Nanobody substitutions against Apoptosis inhibitor 5

Target, Apoptosis inhibitor 5: MPTVEELYRNYGILADATETAGQHKDAYQAILDGVKGGAKEKRLAAQFIPKFFKHFPELADSAINAQLDLCEDEDVSVRIRTFVGL

Starting nanobody (both chains numbered sequentially): QVQLVESVGGLVQPGDSLRLSCAASGPTFSDYNMAWFRQVPGKEREFVSHIFRDGLKYYADSVEGRFTISRDSAKRTVYLQMNTLAPEDTAAYYCAAIRGSKGPLFEAEDYDSWGQGTLVTVSS

Structure prediction before any mutation:
């Protein structure tokens, strides 16, 4: 299960890669897995998934499904963050 | 290599606020992720906060909601606004930098450059 620290670490890998972010599929997958975490992890995933989405066409369906699942989460702050990202 | 200099800390009372600044000199400030650590004598340096090159912020649980990290690229400065200070916040505070290309791990060993430290004392 990804932790908050792991989500921030993988965010850093993608943000620092800039135009080559698409070469770090494992970092984006780790961010997608944040939807399986607790409320803090879900809030971060909801913010991070759309930010790098354009770099990962091969994971687009997974990313869309993850954001839709977050929109239905029981935690209102998760749903708010997810709605803004859509 | 970037050189870091923290502002003078201080002695404050519980509940007070204090703002630390860290001036960076040298080229390439925009290449650095910046962080604050703190250290109580006899203990290892403890992560306080990190600010990414793009402005995203991450905080240790013990300070989240009370402390705010920020950066000003024009002034080549990183700040730590410390609100609602308590005696347990007493420590030497250190500014740290890591190049963005290295990926942050939020451990003291990961940071390439360090300031000299500045003492913050919150009286009990």
């Amino acid at each position: 299960m990804p932790t908050v620290e792991e989500l921030y670490r993988n965010y850093g890998i993608l943000a620092d890669a800039t135009e080559t972010a698409g070469q770090h599929k494992d970092a984006y997958q780790a961010i997608l897995d944040g939807v399986k975490g607790g409320a803090k992890e879900k809030r971060l995933a909801a913010q991070f998934i759309p930010k790098f989405f354009k770099h990962f066409p091969e994971l687009a369906d997974s990313a869309i499904n993850a954001q839709l699942d977050l929109c239905e989460d029981e935690d209102v702050s998760v749903r708010i963050r997810t709605f803004v990202g859509l | 290599q970037v050189q870091l200099v923290e502002s003078v800390g201080g002695l404050v009372q519980p509940g007070d606020s204090l703002r630390l600044s860290c001036a960076a000199s040298g080229p390439t400030f925009s290449d650095y992720n910046m962080a604050w650590f703190r250290q109580v004598p006899g203990k290892e340096r403890e992560f306080v906060s990190h600010i990414f090159r793009d402005g995203l912020k991450y905080y240790a649980d013990s300070v989240e909601g009370r402390f705010t990290i920020s950066r000003d690229s024009a002034k080549r400065t990183v700040y730590l606004q410390m609100n609602t200070l308590a005696p347990e916040d007493t420590a030497a505070y250190y500014c740290a930098a890591i190049r963005g290309s290295k990926g942050p791990l939020f451990e003291a060993e990961d940071y390439d450059s360090w300031g000299q430290g500045t003492l913050v004392t919150v009286s009990s």

All structures and binding outcomes here were predicted by computer rather than measured.

1. With L56D in CDR2 and P104E in CDR3, the modelled interface deteriorated sharply, and no reliable pose emerged. Binder L56 had packed against target Y8, Y11 and F48, while P104 only grazed target R9. Putting a carboxylate against three aromatic rings was the likelier problem, although the substitutions were not separated.

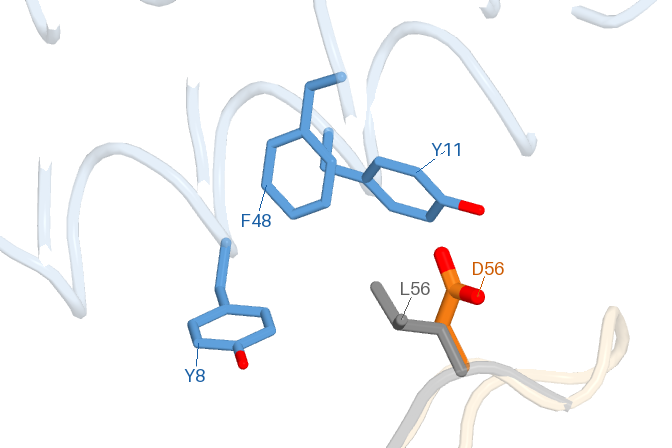
L56D on the earlier pose beside target Y8, Y11 and F48, with the old side chain gray, the new one orange and target residues blue. The close-ups each come from a single predicted structure, whose polar contacts are dashed; a bond that most other predictions lack is treated as absent in the text.

2. F52T in CDR2 with S101P in CDR3 was predicted to be strongly deleterious, leaving the binder's placement uncertain. Binder F52 had covered target Y8, Y11 and G12, a surface threonine is probably too small to span. Proline also removed a backbone NH at a position that skimmed target D16.

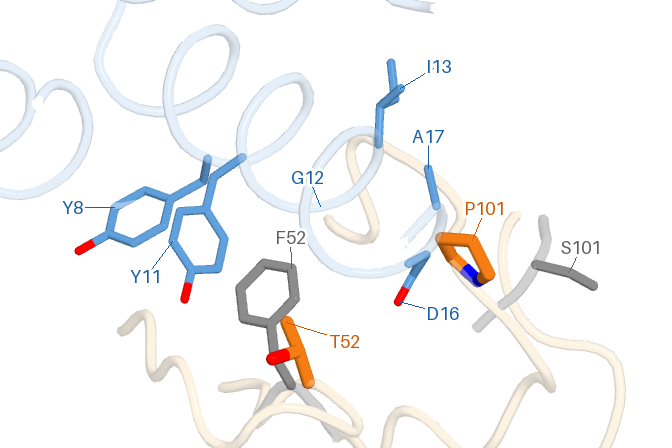
F52T and S101P on the earlier pose, with target Y8, Y11, G12, I13, D16 and A17.

3. Combining L56V with G100I in CDR3 gave a design expected to be a much weaker binder, with no dependable docking. Valine kept position 56 hydrophobic but may have fallen short of target Y8, Y11 and F48. Isoleucine added nonpolar bulk where glycine had brushed target D16, so either could have been responsible.

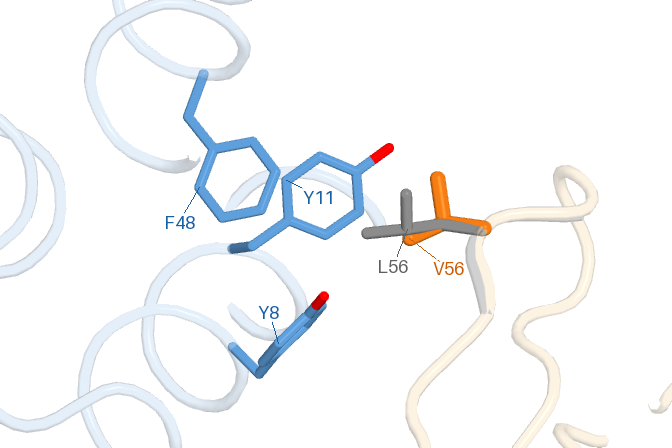
L56V on the earlier pose, with target Y8, Y11 and F48.

4. L105Y in CDR3 was predicted to be beneficial, and this became the working design. Leucine had packed only on target R9. Tyrosine kept that contact, reached target G12 and hydrogen bonded to target D16, suggesting that a side chain with a polar tip suited this charged stretch of helix.

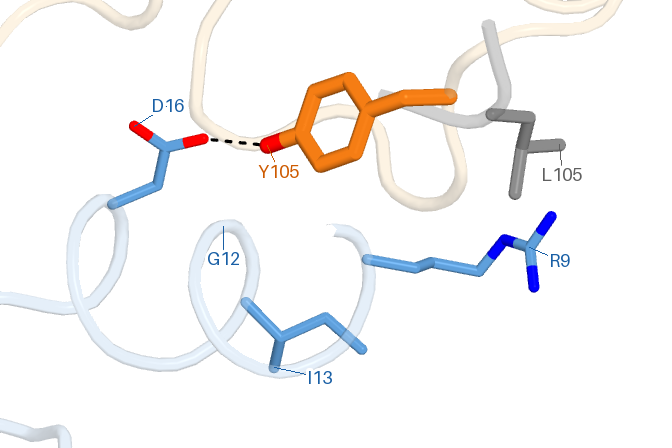
L105Y with target R9, G12, I13 and D16.

5. Adding L56M and S101G improved the modelled interface, and both were carried forward. Methionine met the same target residues as leucine: Y8, Y11 and F48. Binder S101 had lacked a steady contact, whereas the glycine backbone hydrogen bonded to target D16, and binder Y105 gained a hydrogen bond to the backbone of target G12. Glycine may have let the loop settle closer, but methionine's share remained unknown.

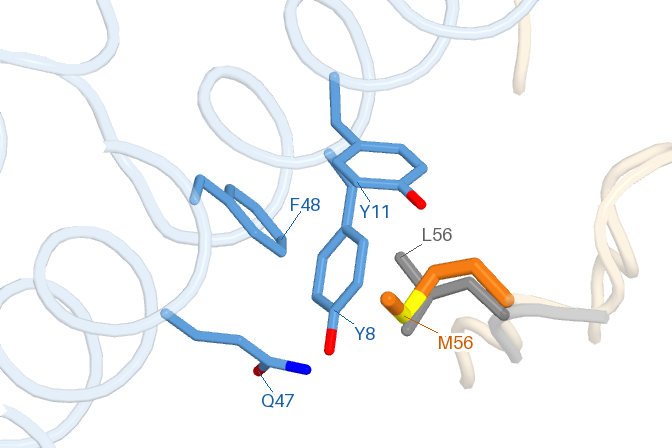
L56M with target Y8, Y11, Q47 and F48.

6. Y58M in CDR2 was expected to make a far weaker binder and was dropped. Tyrosine had packed on target E5 and Y8, while methionine kept only Y8. Binder M56 lost target Y8, and binder Y105 lost its bond to target G12. Binder P104 shifted from target R9 to E5, and framework D61 gained a salt bridge with target K40. The tyrosine apparently helped seat the wider interface.

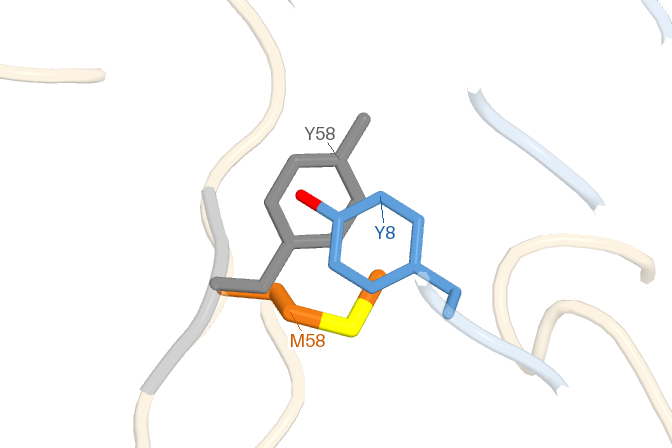
Y58M beside target Y8, with the old binder laid onto the new pose.

7. The modelled interface improved with G100T and P104V, which both joined the working design. Threonine packed on target D16, which glycine had scarcely reached. Valine gave up proline's contact with target R9, and binder R53 lost its salt bridge with target D16. A small polar residue plausibly suited the aspartate, but the contacts alone did not explain the net gain.

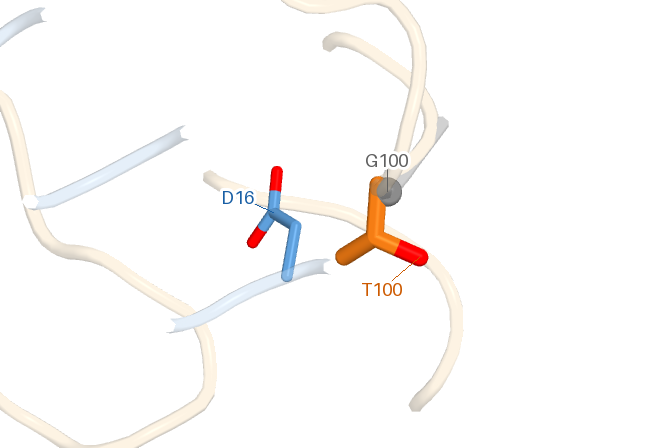
G100T with target D16.

8. Y105Q was predicted to be neutral, so the tyrosine stayed. Glutamine still packed on target R9 but lost the packing on target G12 and the hydrogen bonds to target R9, G12, I13 and D16. Those bonds therefore seemed dispensable here, a caution against crediting them for the gain in design 4.

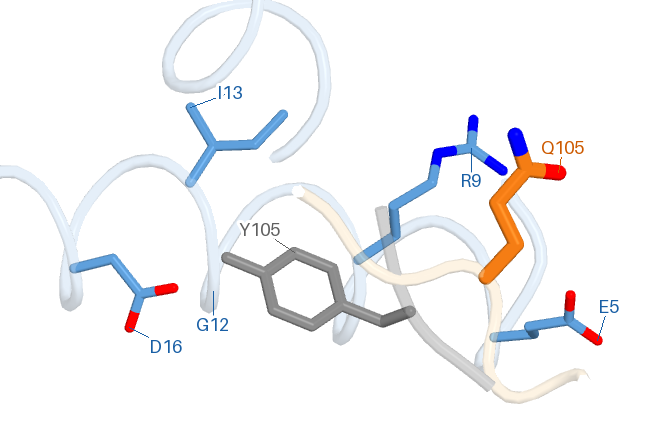
Y105Q with target E5, R9, G12, I13 and D16.

9. Y58F together with F106H in CDR3 was predicted to be highly deleterious, and the complex could not be placed reliably. Binder Y58 had packed on target E5 and Y8, and binder F106 on those two plus R9. Both positions stayed aromatic, so the missing hydroxyl, the smaller and more polar histidine ring, or both presumably mattered.

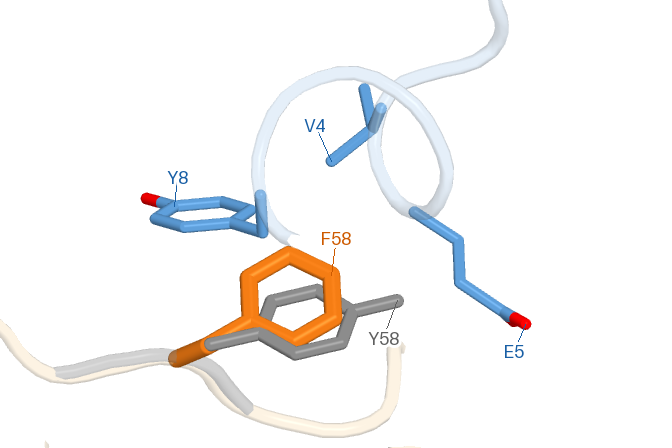
Y58F on the earlier pose, with target V4, E5 and Y8.

10. T100V and F106Y made the modelled interface deteriorate severely, with no trustworthy pose remaining. Valine replaced threonine's hydroxyl with a methyl beside target D16, echoing the isoleucine in design 3. Tyrosine added a hydroxyl to a ring packed against target E5, Y8 and R9, where room may have been limited. Neither was tried alone.

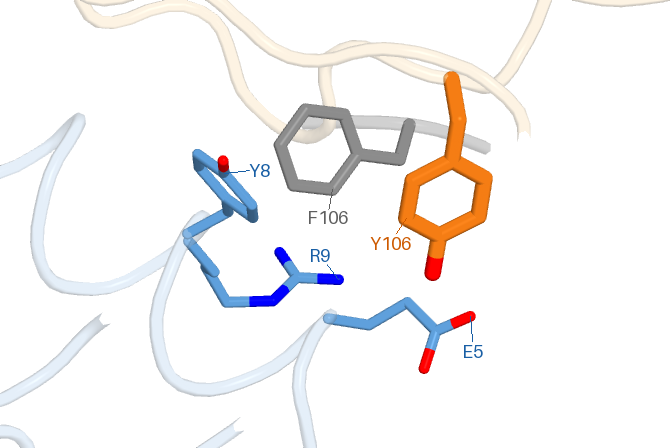
F106Y with target E5, Y8 and R9.

11. The design carrying R53E in CDR2 and G101D was expected to bind much more weakly, and its orientation was unresolved. Binder R53 had only lightly touched target D16 and T18, while the G101 backbone hydrogen bonded to that aspartate. Two new negative charges nearby probably repelled it, and losing glycine may also have strained the loop.

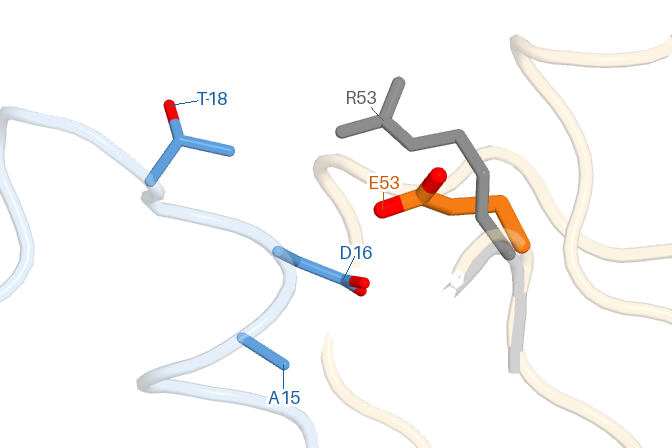
R53E on the earlier pose, with target A15, D16 and T18.

12. K57T in CDR2 and G103T in CDR3 were together predicted to be beneficial and entered the working design. Lysine had hardly contacted target Y8, but T57 hydrogen bonded to it through the backbone. Binder T103 packed on target R9, where glycine had merely brushed target I13. Binder E107 also no longer sat close to the like charge of target E5. Any of these could have helped.

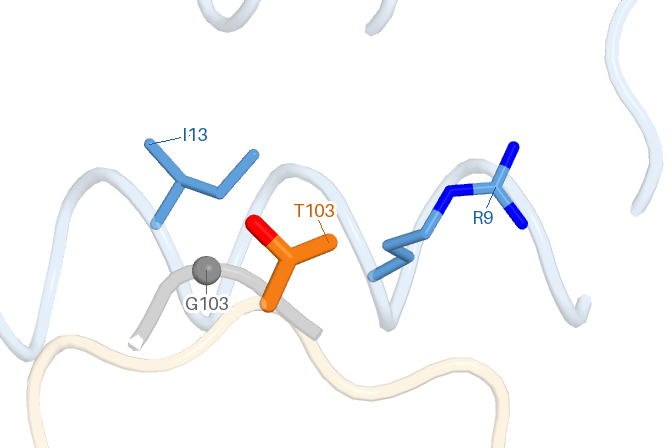
G103T with target R9 and I13.

13. M56L with F106M was predicted to be very deleterious, yielding no convincing pose. Leucine had already packed on target Y8, Y11 and F48 in the starting design, so suspicion fell mainly on position 106. A flexible methionine may have been a poor replacement for a flat ring against target E5, Y8 and R9.

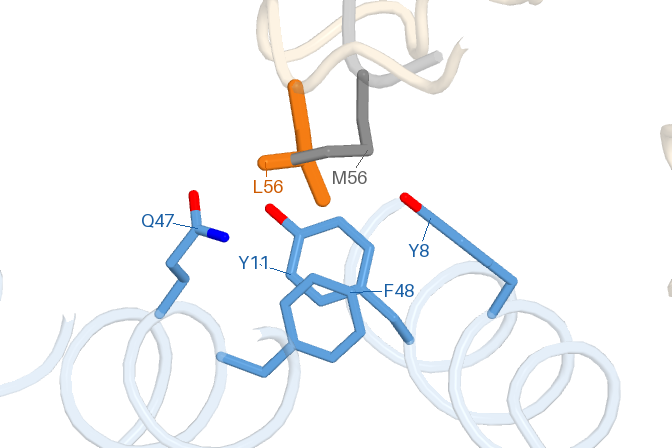
M56L with target Y8, Y11, Q47 and F48.

14. The modelled interface deteriorated greatly with D54Q and M56T, both in CDR2, and the binding mode became uncertain. Binder D54 had packed on and hydrogen bonded to target Y11 while forming a salt bridge with target K51. Glutamine removed that charge, and threonine offered less reach and hydrophobic surface to target Y8, Y11 and F48.

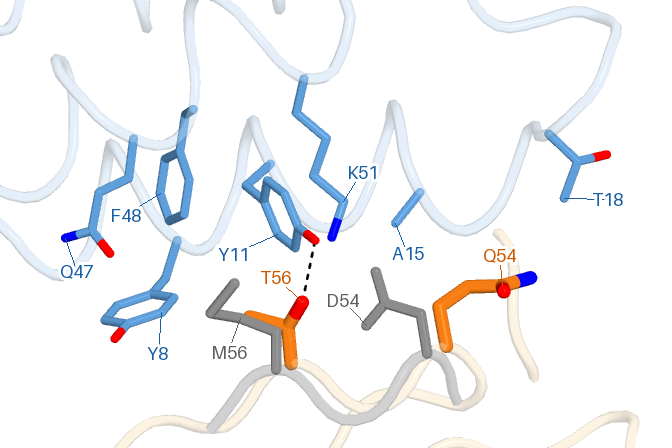
M56T and D54Q with target Y8, Y11, A15, T18, Q47, F48 and K51.

15. A much weaker binder was also expected from D54N with Y58D, for which no clear pose was found. Asparagine preserved aspartate's size but could not form the salt bridge with target K51. At position 58, an acid replaced the ring lying on target V4, E5 and Y8, possibly repelling the glutamate as well.

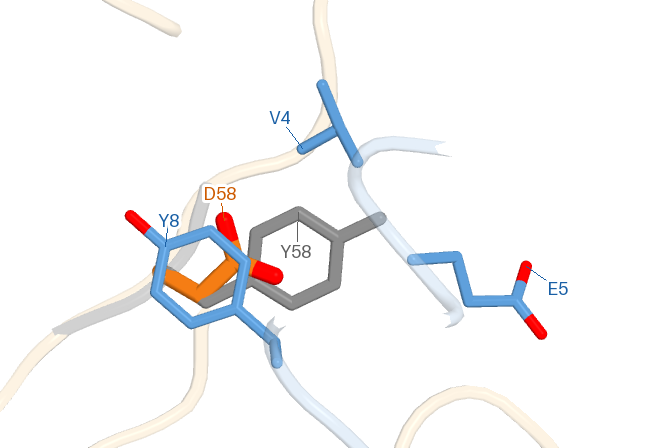
Y58D on the earlier pose, with target V4, E5 and Y8.

16. D54L and F106L were predicted to be heavily deleterious, without a credible docked arrangement. Leucine at 54 could supply neither the hydrogen bond to target Y11 nor the charge for target K51. Leucine at 106 stayed hydrophobic but lacked the ring that had covered target E5, Y8 and R9. Both losses may have contributed.

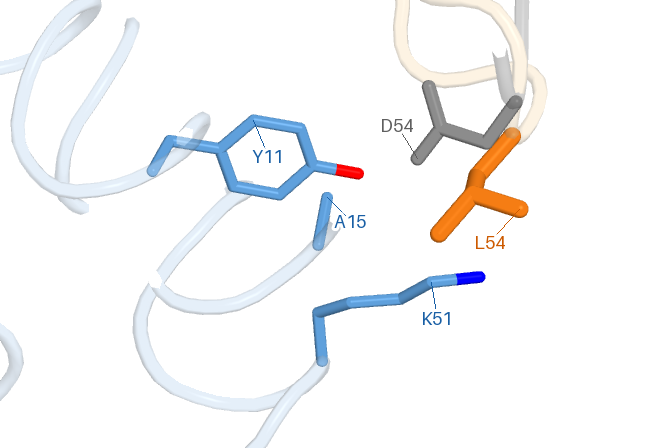
D54L with target Y11, A15 and K51.

17. With D54S and Y58I, the modelled interface deteriorated drastically and no pose could be trusted. Serine could still hydrogen bond in principle, but offered no charge to target K51. Branched isoleucine probably could not reproduce tyrosine's broad contact with target V4, E5 and Y8.

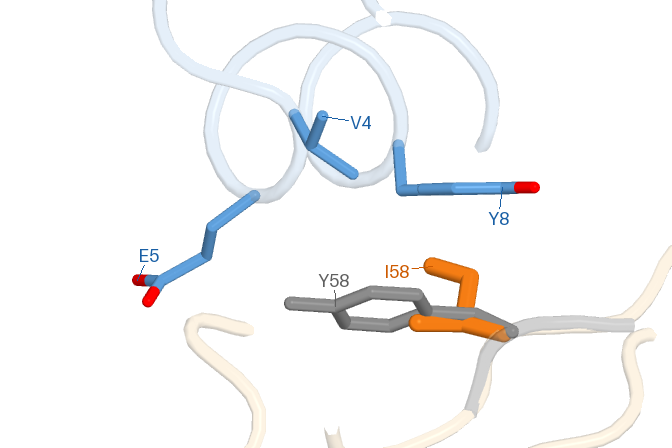
Y58I on the earlier pose, with target V4, E5 and Y8.

Design 12 was the best overall, carrying L56M, K57T, G100T, S101G, G103T, P104V and L105Y. It had a confidently modelled interface and was expected to be a far stronger binder than the start.

Final sequence: QVQLVESVGGLVQPGDSLRLSCAASGPTFSDYNMAWFRQVPGKEREFVSHIFRDGMTYYADSVEGRFTISRDSAKRTVYLQMNTLAPEDTAAYYCAAIRTGKTVYFEAEDYDSWGQGTLVTVSS

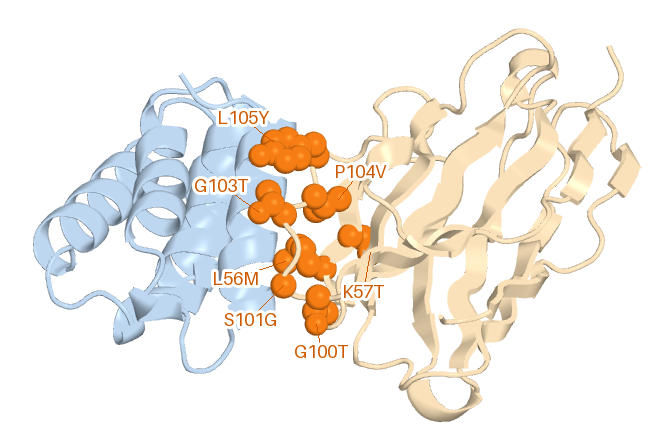
The final complex, with the target pale blue, the binder pale orange and side chains differing from the start as orange spheres.

The predictions favored a hydrophobic and aromatic core around target Y8: binder F52 against target Y8, Y11 and G12, methionine or leucine at 56 reaching target F48, Y58 over target V4 and E5, and F106 against target E5 and R9. Binder D54 supplied an acid for target Y11 and K51, and D61 another for target K40. Among these positions, only 58 was changed alone, so the case for the others rested on contacts and paired substitutions.

Around target D16, the predictions favored a small polar residue at binder 100 and glycine at 101, alongside hydrogen bonds from binder N33 and R53. Threonines at 57 and 103 added contacts with target Y8 and R9. Position 105 accepted tyrosine or glutamine, and its final tyrosine retained only the packing on target R9. The changes to avoid, going by these predictions, were replacing the core rings, putting short or charged residues at 56, removing the charge at 54, and placing acids or purely hydrophobic branched side chains beside target D16.